# Shaping a nanobody's interface with an archaeal acylphosphatase

The target is an acylphosphatase from Archaea: MKKSIRVYITGNIQGIYFRSFIKENSERYNVKGFVRNLEDGRVEVFLEGNSEDVNKMIEVCKIGPKNAQVRDVQTKQEKFQDFKNFKVLHI

The starting nanobody, numbered sequentially along its chain: EVQLVESGGGLVQPGRSLTLSCAASGFTISNYVMGWYRQAPGKQRELVAAIFEDFIRYADSVKGRFTISRDNAKNSIYLQMNSLRPEDTALYYCAARELGSYDPKYWGQGTQVTVSS

Structure prediction before any mutation:
């Protein structure tokens, strides 16, 4: 079953290493979508794929890389967008 | 029947080490986010450490001193606690959380750790 989830992440997390961490793990779990910094300091992640794989990626977002400070993760279910890959967006 | 059974707590002097163990039965831990939580008197329960596959998170107050580990063959998790401080005194709980959930589904009954001179 396919699932599309928008994720908003709050914390000390806007470095390029955080976005690269998300991209690498989404590819590991075959999850499509994007990651980008928002102007308000949050990171936005769109996750699309099999429900089990998306749930794994949500846990990856909650845990973060070794030195990240993830304080909060909010999720919202979205309509299927049919992403073909996972991209790091710069704006 | 699902059970999480903690062991290894006790009374120790500051600066000493303890290893907590949690044995799970009735489910397979590899499919869950496994964690250690603690509750000191008069305080809310707080996450100490969590493990999912090769991803590990620690509370800032224990980072560098505590190490969570997992043994899937024994269906168990562990918490190595080094350089213990009086503020680590608490009831320590093992817990299992489903992927995608905010709160643990299964809790142990806890094991007491007391750090005092």
């Amino acid at each position: 079953m396919k699932k599309s989830i928008r994720v908003y992440i709050t914390g000390n997390i806007q470095g390029i290493y955080f976005r690269s961490f998300i991209k690498e793990n989404s590819e590991r779990y075959n999850v499509k979508g994007f990651v980008r910094n928002l102007e308000d300091g949050r990171v936005e992640v769109f996750l699309e794929g099999n429900s089990e794989d998306v749930n794994k990626m949500i846990e990856v977002c909650k845990i973060g890389p070794k030195n990240a400070q993830v304080r909060d993760v909010q999720t919202k279910q979205e309509k299927f967008q049919d992403f073909k890959n996972f991209k790091v967006l710069h704006i | 029947e699902v059970q999480l059974v903690e062991s290894g707590g006790g009374l120790v002097q500051p600066g000493r080490s303890l290893t907590l163990s949690c044995a799970a039965s009735g489910f397979t831990i590899s499919n869950y986010v496994m964690g250690w939580y603690r509750q000191a008197p008069g305080k809310q329960r707080e996450l100490v450490a969590a493990i999912f596959e090769d991803f590990i998170r620690y509370a800032d107050s224990v980072k560098g001193r505590f190490t969570i580990s997992r043994d899937n063959a024994k269906n168990s998790i562990y918490l190595q606690m080094n350089s213990l401080r009086p503020e680590d005194t608490a009831l320590y709980y093992c817990a299992a959380r489903e992927l995608g959930s905010y709160d643990p589904k299964y809790w142990g009954q806890g094991t007491q750790v007391t750090v005092s001179s």

All structures and binding effects described here are predicted by computation rather than measured in a laboratory.

## The CDR3 and CDR2 loops

The first step mutates the nanobody's Asp103 to Glu, in CDR3, and the score is essentially unchanged. Neither side chain makes a lasting contact with the target. The starting design remains the incumbent, the best design so far, on which each step builds.

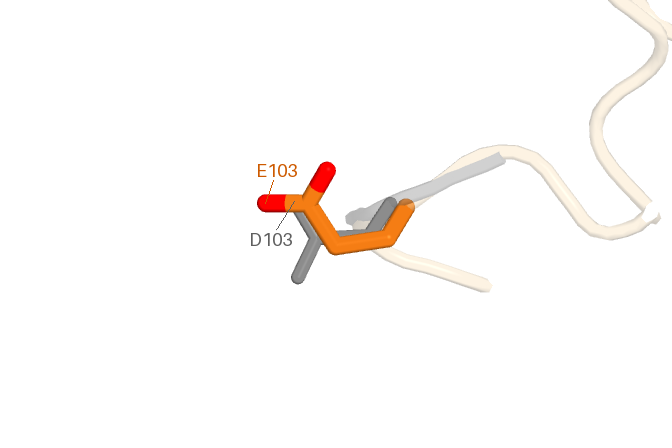
Asp103 to Glu, with no target residue near enough to draw; close-ups show old side chains in gray, new ones in orange and target residues in blue. Dashes in these pictures mark polar contacts in a single prediction; only those that persist from model to model count as bonds in the text.

Changing Phe55 to Ser and Ile56 to Phe, in CDR2, underperforms in silico. Phe55 lies against the target's helical residues Phe21, Asn25, Arg28, Val60 and Ile63, while Ile56 only grazes Ile63. The variant cannot be placed reliably, perhaps because a small, polar serine cannot cover that largely hydrophobic patch.

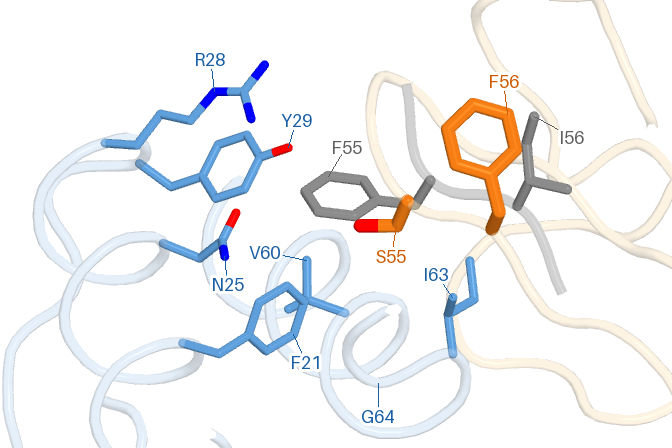
Phe55 to Ser and Ile56 to Phe, with target Phe21, Asn25, Val60 and Ile63.

Arg57 to Lys in CDR2, with Leu99 to Pro in CDR3, is superior by the score. Lysine keeps arginine's hydrogen bonds to the backbone of target Lys62 and Val70, and its contact with Ile63. Proline settles against target Asn55, which leucine only brushes, and may stiffen the loop. Either mutation could be responsible, and both enter the incumbent.

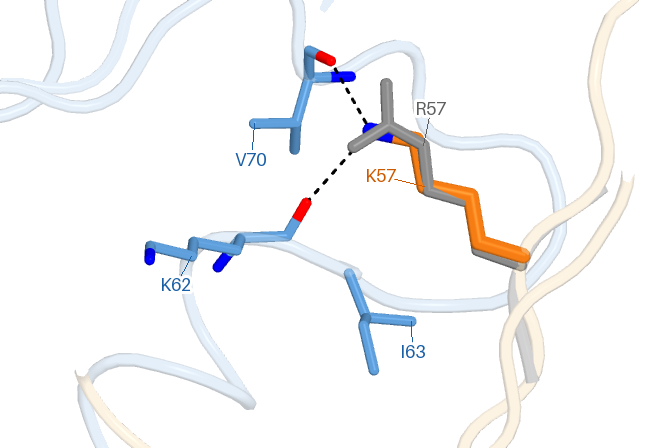
Arg57 to Lys, with target Lys62, Ile63 and Val70.

Ser101 to Ala, in CDR3, scores level with the incumbent and is not kept. The hydrogen bond to target Lys62 comes from this residue's backbone and survives, so the serine hydroxyl appears dispensable.

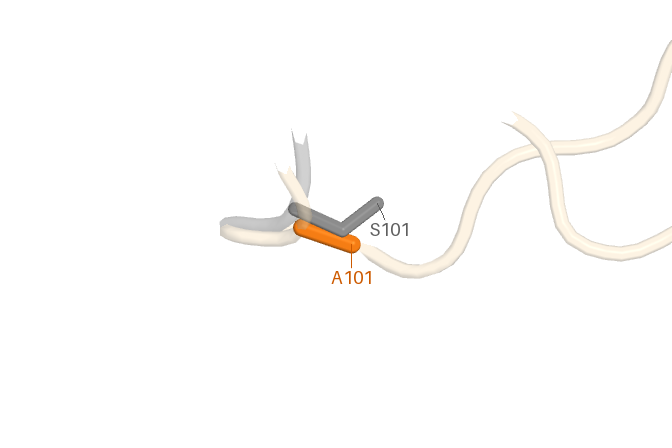
Ser101 to Ala, with no target residue near enough to draw.

Phe55 to Arg, with Tyr102 to Arg in CDR3, is inferior by the score. Arg55 still meets target Val60 and Ile63 and hydrogen-bonds to Asn25 and Tyr29, but it loses target Phe21 and brings a positive charge near Arg28. Arg102 skims target Lys62, also positive. Repulsion and lost aromatic contact may outweigh the new bonds.

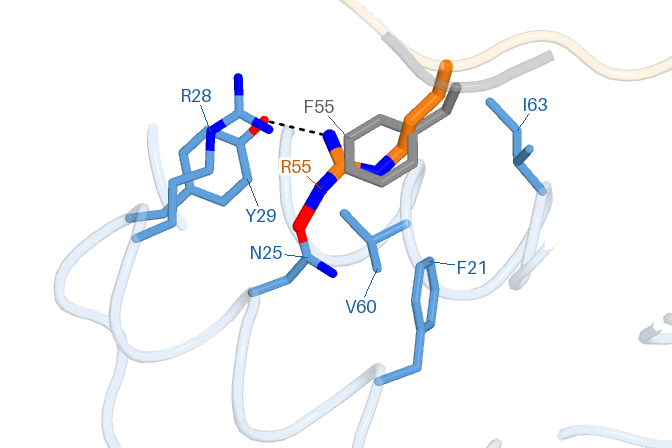
Phe55 to Arg, with target Phe21, Asn25, Arg28 and Tyr29.

## CDR2 and the target's helices

Mutating Ile56 to Trp and Lys57 to Trp underperforms in silico. Each tryptophan only grazes target Ile63, and lysine's hydrogen bonds to the target backbone disappear. The added bulk seems to offer nothing in their place.

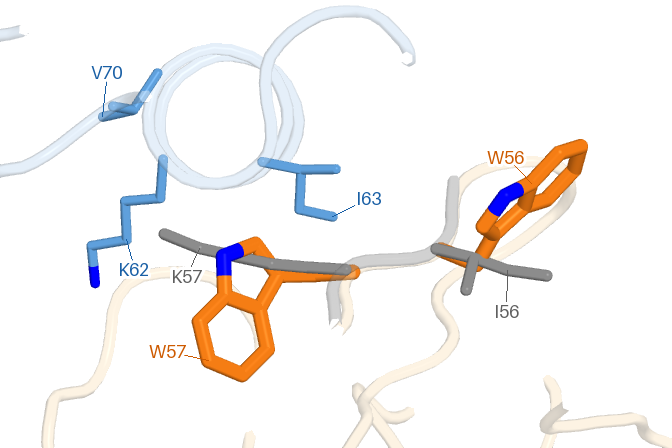
Ile56 to Trp and Lys57 to Trp, with target Lys62, Ile63 and Val70.

Glu53 to Trp and Asp54 to Tyr, both in CDR2, give a design far inferior by the score. Both acids form salt bridges with target Arg28, and Glu53 also rests against and hydrogen-bonds to target Tyr29. The variant has no dependable placement, plausibly because aromatic rings cannot replace this charge pairing.

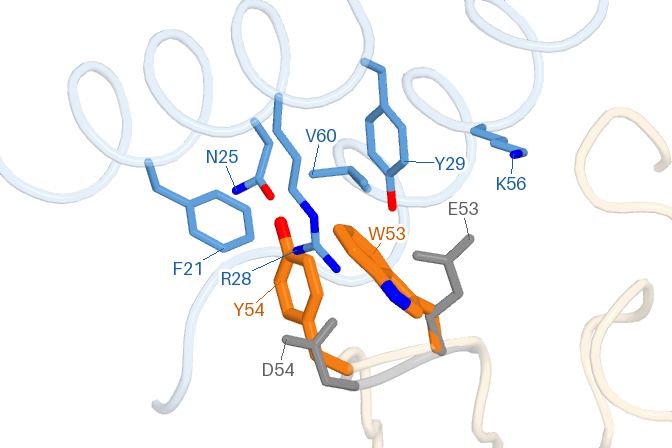
Glu53 to Trp and Asp54 to Tyr, overlaid on the earlier design's pose, with target Arg28 and Tyr29.

Phe55 to Ile, made alone, underperforms by a wide margin. The modelled binding arrangement becomes uncertain, although isoleucine is also hydrophobic. The patch around target Phe21, Val60 and Ile63 therefore seems to need the shape and reach of a flat ring.

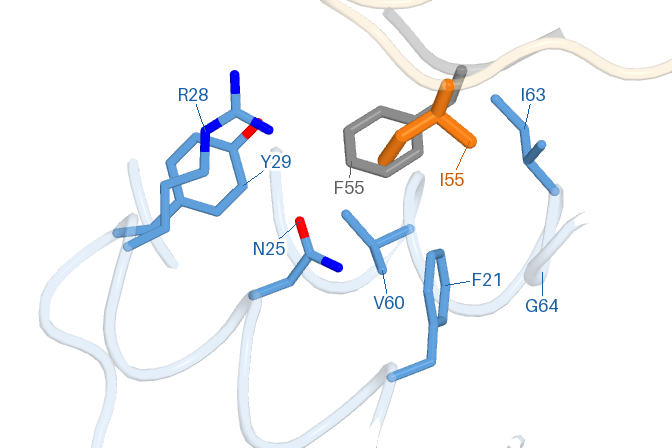
Phe55 to Ile, with target Phe21, Asn25, Val60 and Ile63.

Val33 to Tyr in CDR1, together with Glu53 to Tyr, is far inferior by the score. Val33 sits against target Glu59, where a tyrosine may be too large, and replacing Glu53 again removes a partner for target Arg28. With no reliable model of this complex, either cause remains possible.

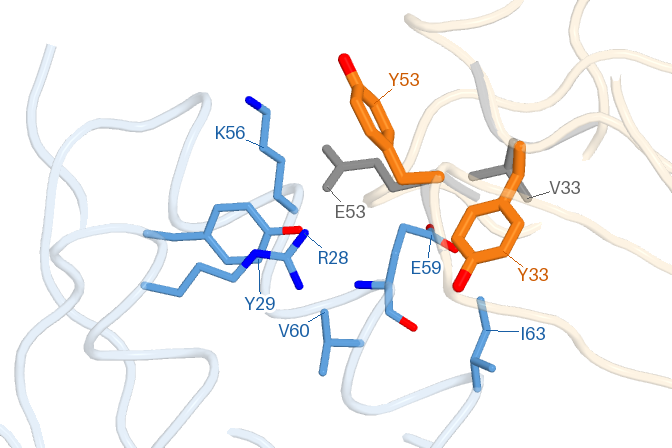
Val33 to Tyr and Glu53 to Tyr, overlaid on the earlier design's pose, with target Arg28, Tyr29 and Glu59.

## Around the target's Glu59 and Lys62

Lys57 to Leu with Ser101 to Asn underperforms in silico. Leucine's side chain cannot hydrogen-bond to the target backbone and only brushes Ile63. Asn101 loses the backbone bond to target Lys62 that serine and alanine both make. Each loss may contribute.

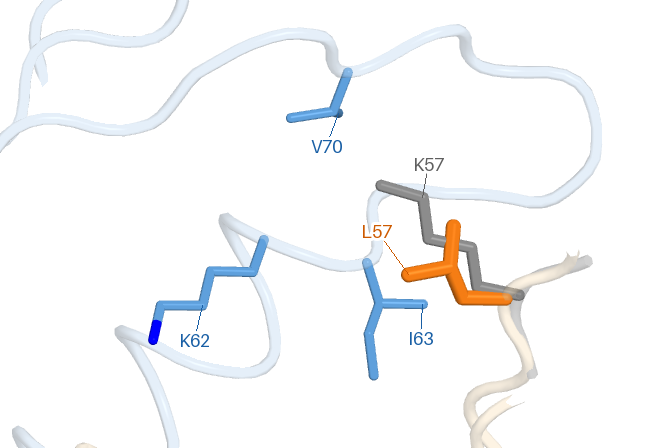
Lys57 to Leu, with target Lys62, Ile63 and Val70.

In CDR3, Gly100 to Ser with Tyr102 to Arg is far inferior by the score. The incumbent's Gly100 bonds to target Glu59 through its backbone, whereas the variant finds no convincing position. Glycine may permit a conformation that serine disfavors, and target Lys62 may repel Arg102.

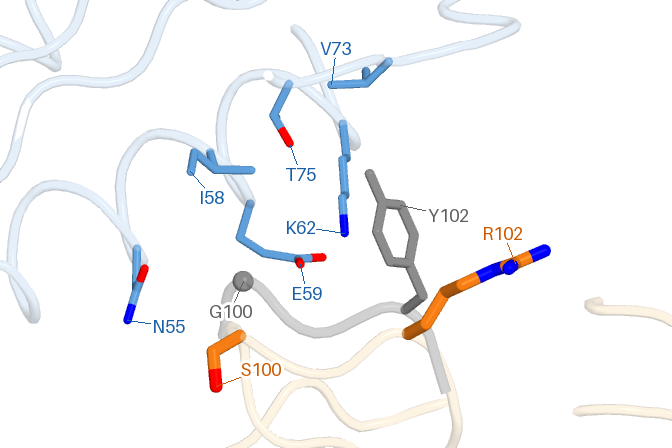
Gly100 to Ser and Tyr102 to Arg, with target Asn55, Glu59 and Lys62.

Returning Pro99 to Leu while changing Ser101 to Met underperforms the incumbent. Position 99 trades contact with target Asn55 for Glu59, and Met101 loses the backbone bond to target Lys62. Together with Asn101, this suggests that larger residues fit poorly here, though neither is tested alone.

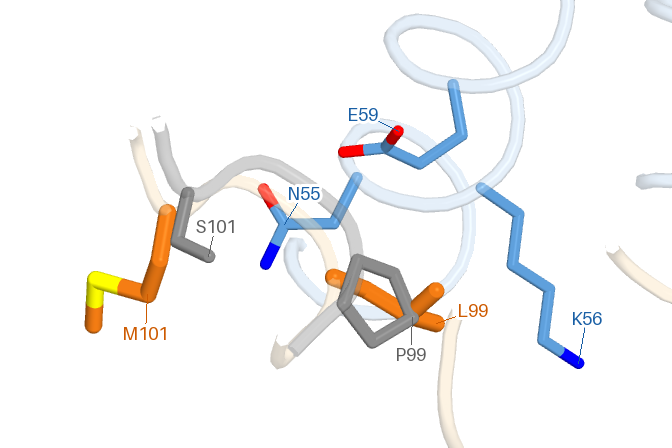
Pro99 to Leu and Ser101 to Met, with target Asn55, Lys56 and Glu59.

Lys57 to Ile is inferior by the score. Like tryptophan and leucine, isoleucine gives up the bonds to the backbone of target Lys62 and Val70 and keeps only a glancing contact with Ile63. This single mutation is the clearest sign that position 57 needs a long hydrogen-bond donor.

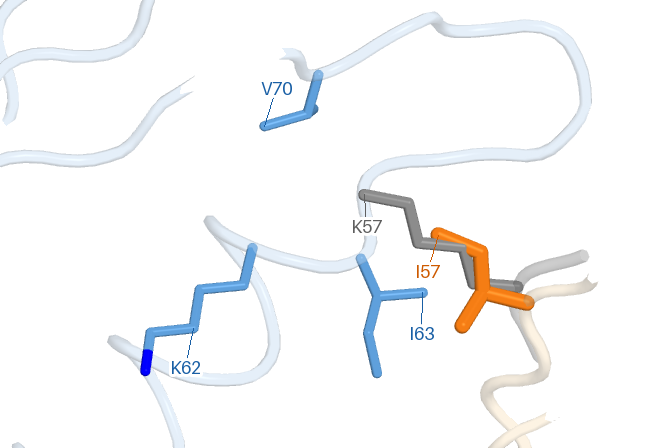
Lys57 to Ile, with target Lys62, Ile63 and Val70.

Val33 to Thr outperforms the incumbent by a wide margin in silico and is carried forward. Threonine is about the size of valine and stays against target Glu59, while adding a hydrogen bond to it. Giving that carboxylate a polar partner without extra bulk probably explains the gain. The nanobody's Pro99 also shifts from target Asn55 onto Glu59.

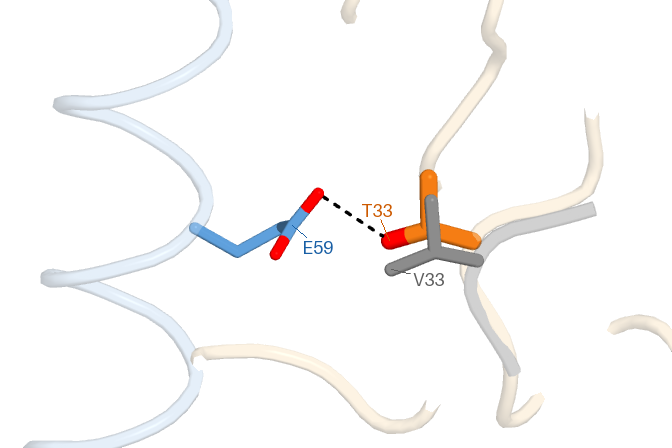
Val33 to Thr, with target Glu59.

## Charged and aromatic positions in CDR2 and CDR3

Asp54 to Gln with Phe55 to Ile is far inferior by the score. Gln54 hydrogen-bonds to target Arg28, which Asp54 by now hardly reaches. Ile55 keeps target Phe21, Val60 and Ile63 but loses Asn25, and the nanobody's Lys57 loses its bonds to the target backbone. The result echoes Ile55 alone and suggests a disturbance spreading along the loop.

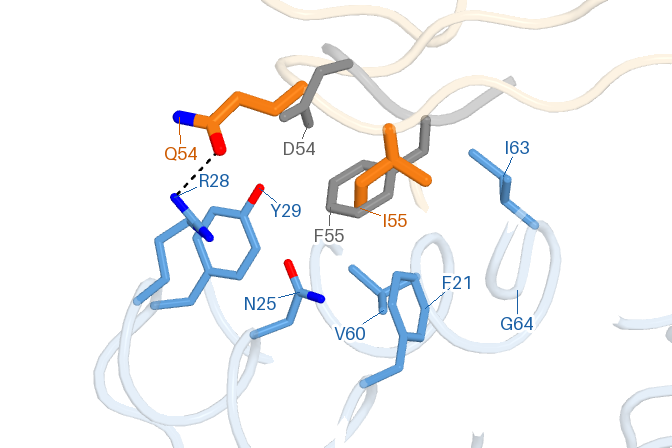
Asp54 to Gln and Phe55 to Ile, with target Phe21, Asn25, Arg28 and Ile63.

Phe52 to Tyr in CDR2, with Arg97 to Tyr in CDR3, underperforms heavily. Position 52 loses target Lys56, and position 97 its salt bridge to target Glu59. The nanobody's Thr33, Glu53 and Pro99 also lose close contacts. Its Tyr102 gains contact with target Lys62, Asp72 and Val73, apparently too little to compensate.

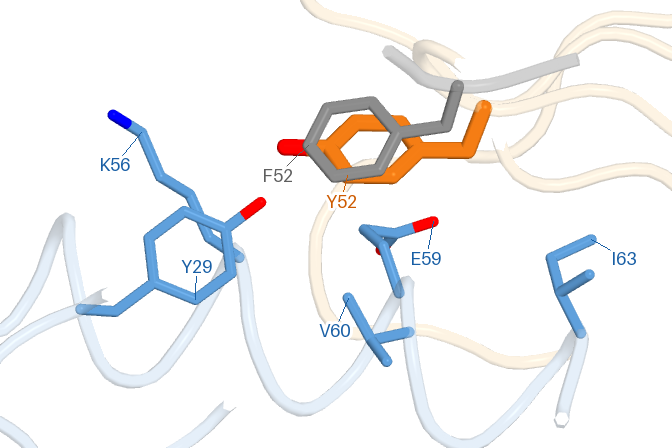
Phe52 to Tyr, with target Tyr29, Lys56 and Glu59.

Asp54 to Ser makes no real difference to the score, so the incumbent keeps aspartate. Only a faint contact with target Arg28 disappears, suggesting that the nanobody's Glu53 is the more important acid in this design.

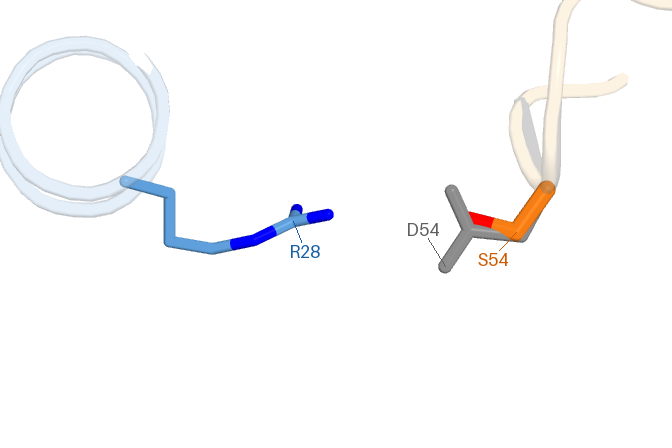
Asp54 to Ser, with target Arg28.

Arg97 to Lys with Tyr102 to Asp outperforms the incumbent in silico, and both mutations are kept. Lys97 retains the salt bridge to target Glu59 without arginine's close approach to the positive target Lys62. Asp102 replaces tyrosine's marginal contacts with a salt bridge to that same lysine. Better charge matching is the likely reason, though the two contributions cannot be separated.

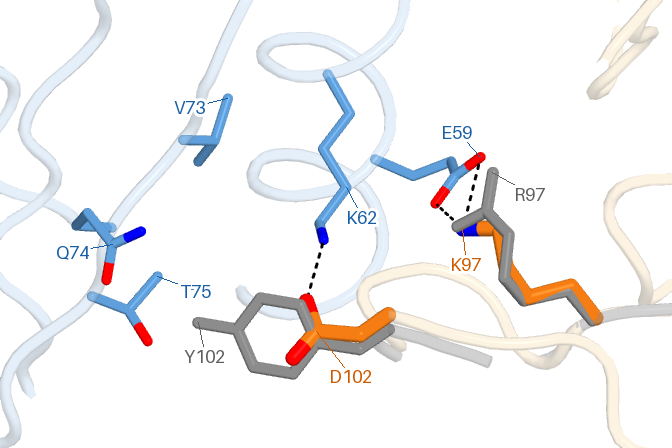
Arg97 to Lys and Tyr102 to Asp, with target Glu59, Lys62 and Val73.

## The whole interface

The best design carries Val33 to Thr, Arg57 to Lys, Arg97 to Lys, Leu99 to Pro and Tyr102 to Asp. It is far superior to the start by the score, and its interface is predicted with confidence.

Its sequence is: EVQLVESGGGLVQPGRSLTLSCAASGFTISNYTMGWYRQAPGKQRELVAAIFEDFIKYADSVKGRFTISRDNAKNSIYLQMNSLRPEDTALYYCAAKEPGSDDPKYWGQGTQVTVSS

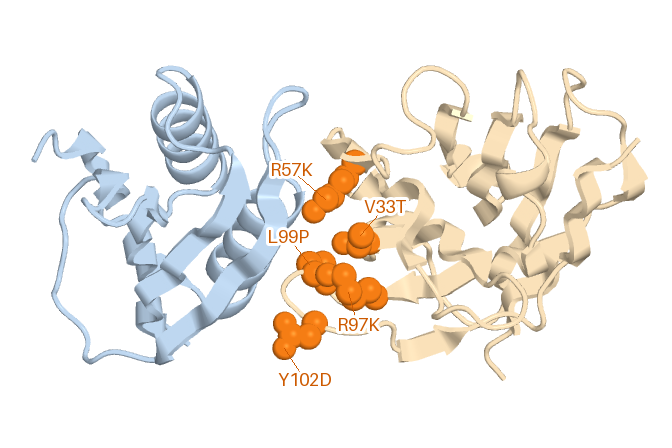
The final complex, with the target in pale blue, the nanobody in pale orange and side chains that differ from the start as orange spheres.

The predictions favor a binder that combines aromatic contact with closely matched polar partners. In CDR2, Phe55 covers the target's Phe21, Asn25, Val60 and Ile63, and Phe52 lies against target Lys56 and Glu59. An acid at 53 engages target Arg28 and Tyr29, while a long donor such as lysine at 57 reaches the target backbone.

Around target Glu59, they favor a small hydroxyl-bearing residue at 33, a positive charge at 97 and a compact Pro99–Gly100 stretch. Target Lys62 is best served by serine or alanine at 101 and an acid at 102. Positions 54 and 103 tolerate the single mutations tried.

The predictions argue against replacing the ring at 55, even with isoleucine, and against hydrophobic residues at 57. On the less direct evidence of paired mutations, they also disfavor bulky aromatics at 33, 53 and 97, larger residues at 100 and 101, and added positive charge beside the target's Arg28 or Lys62.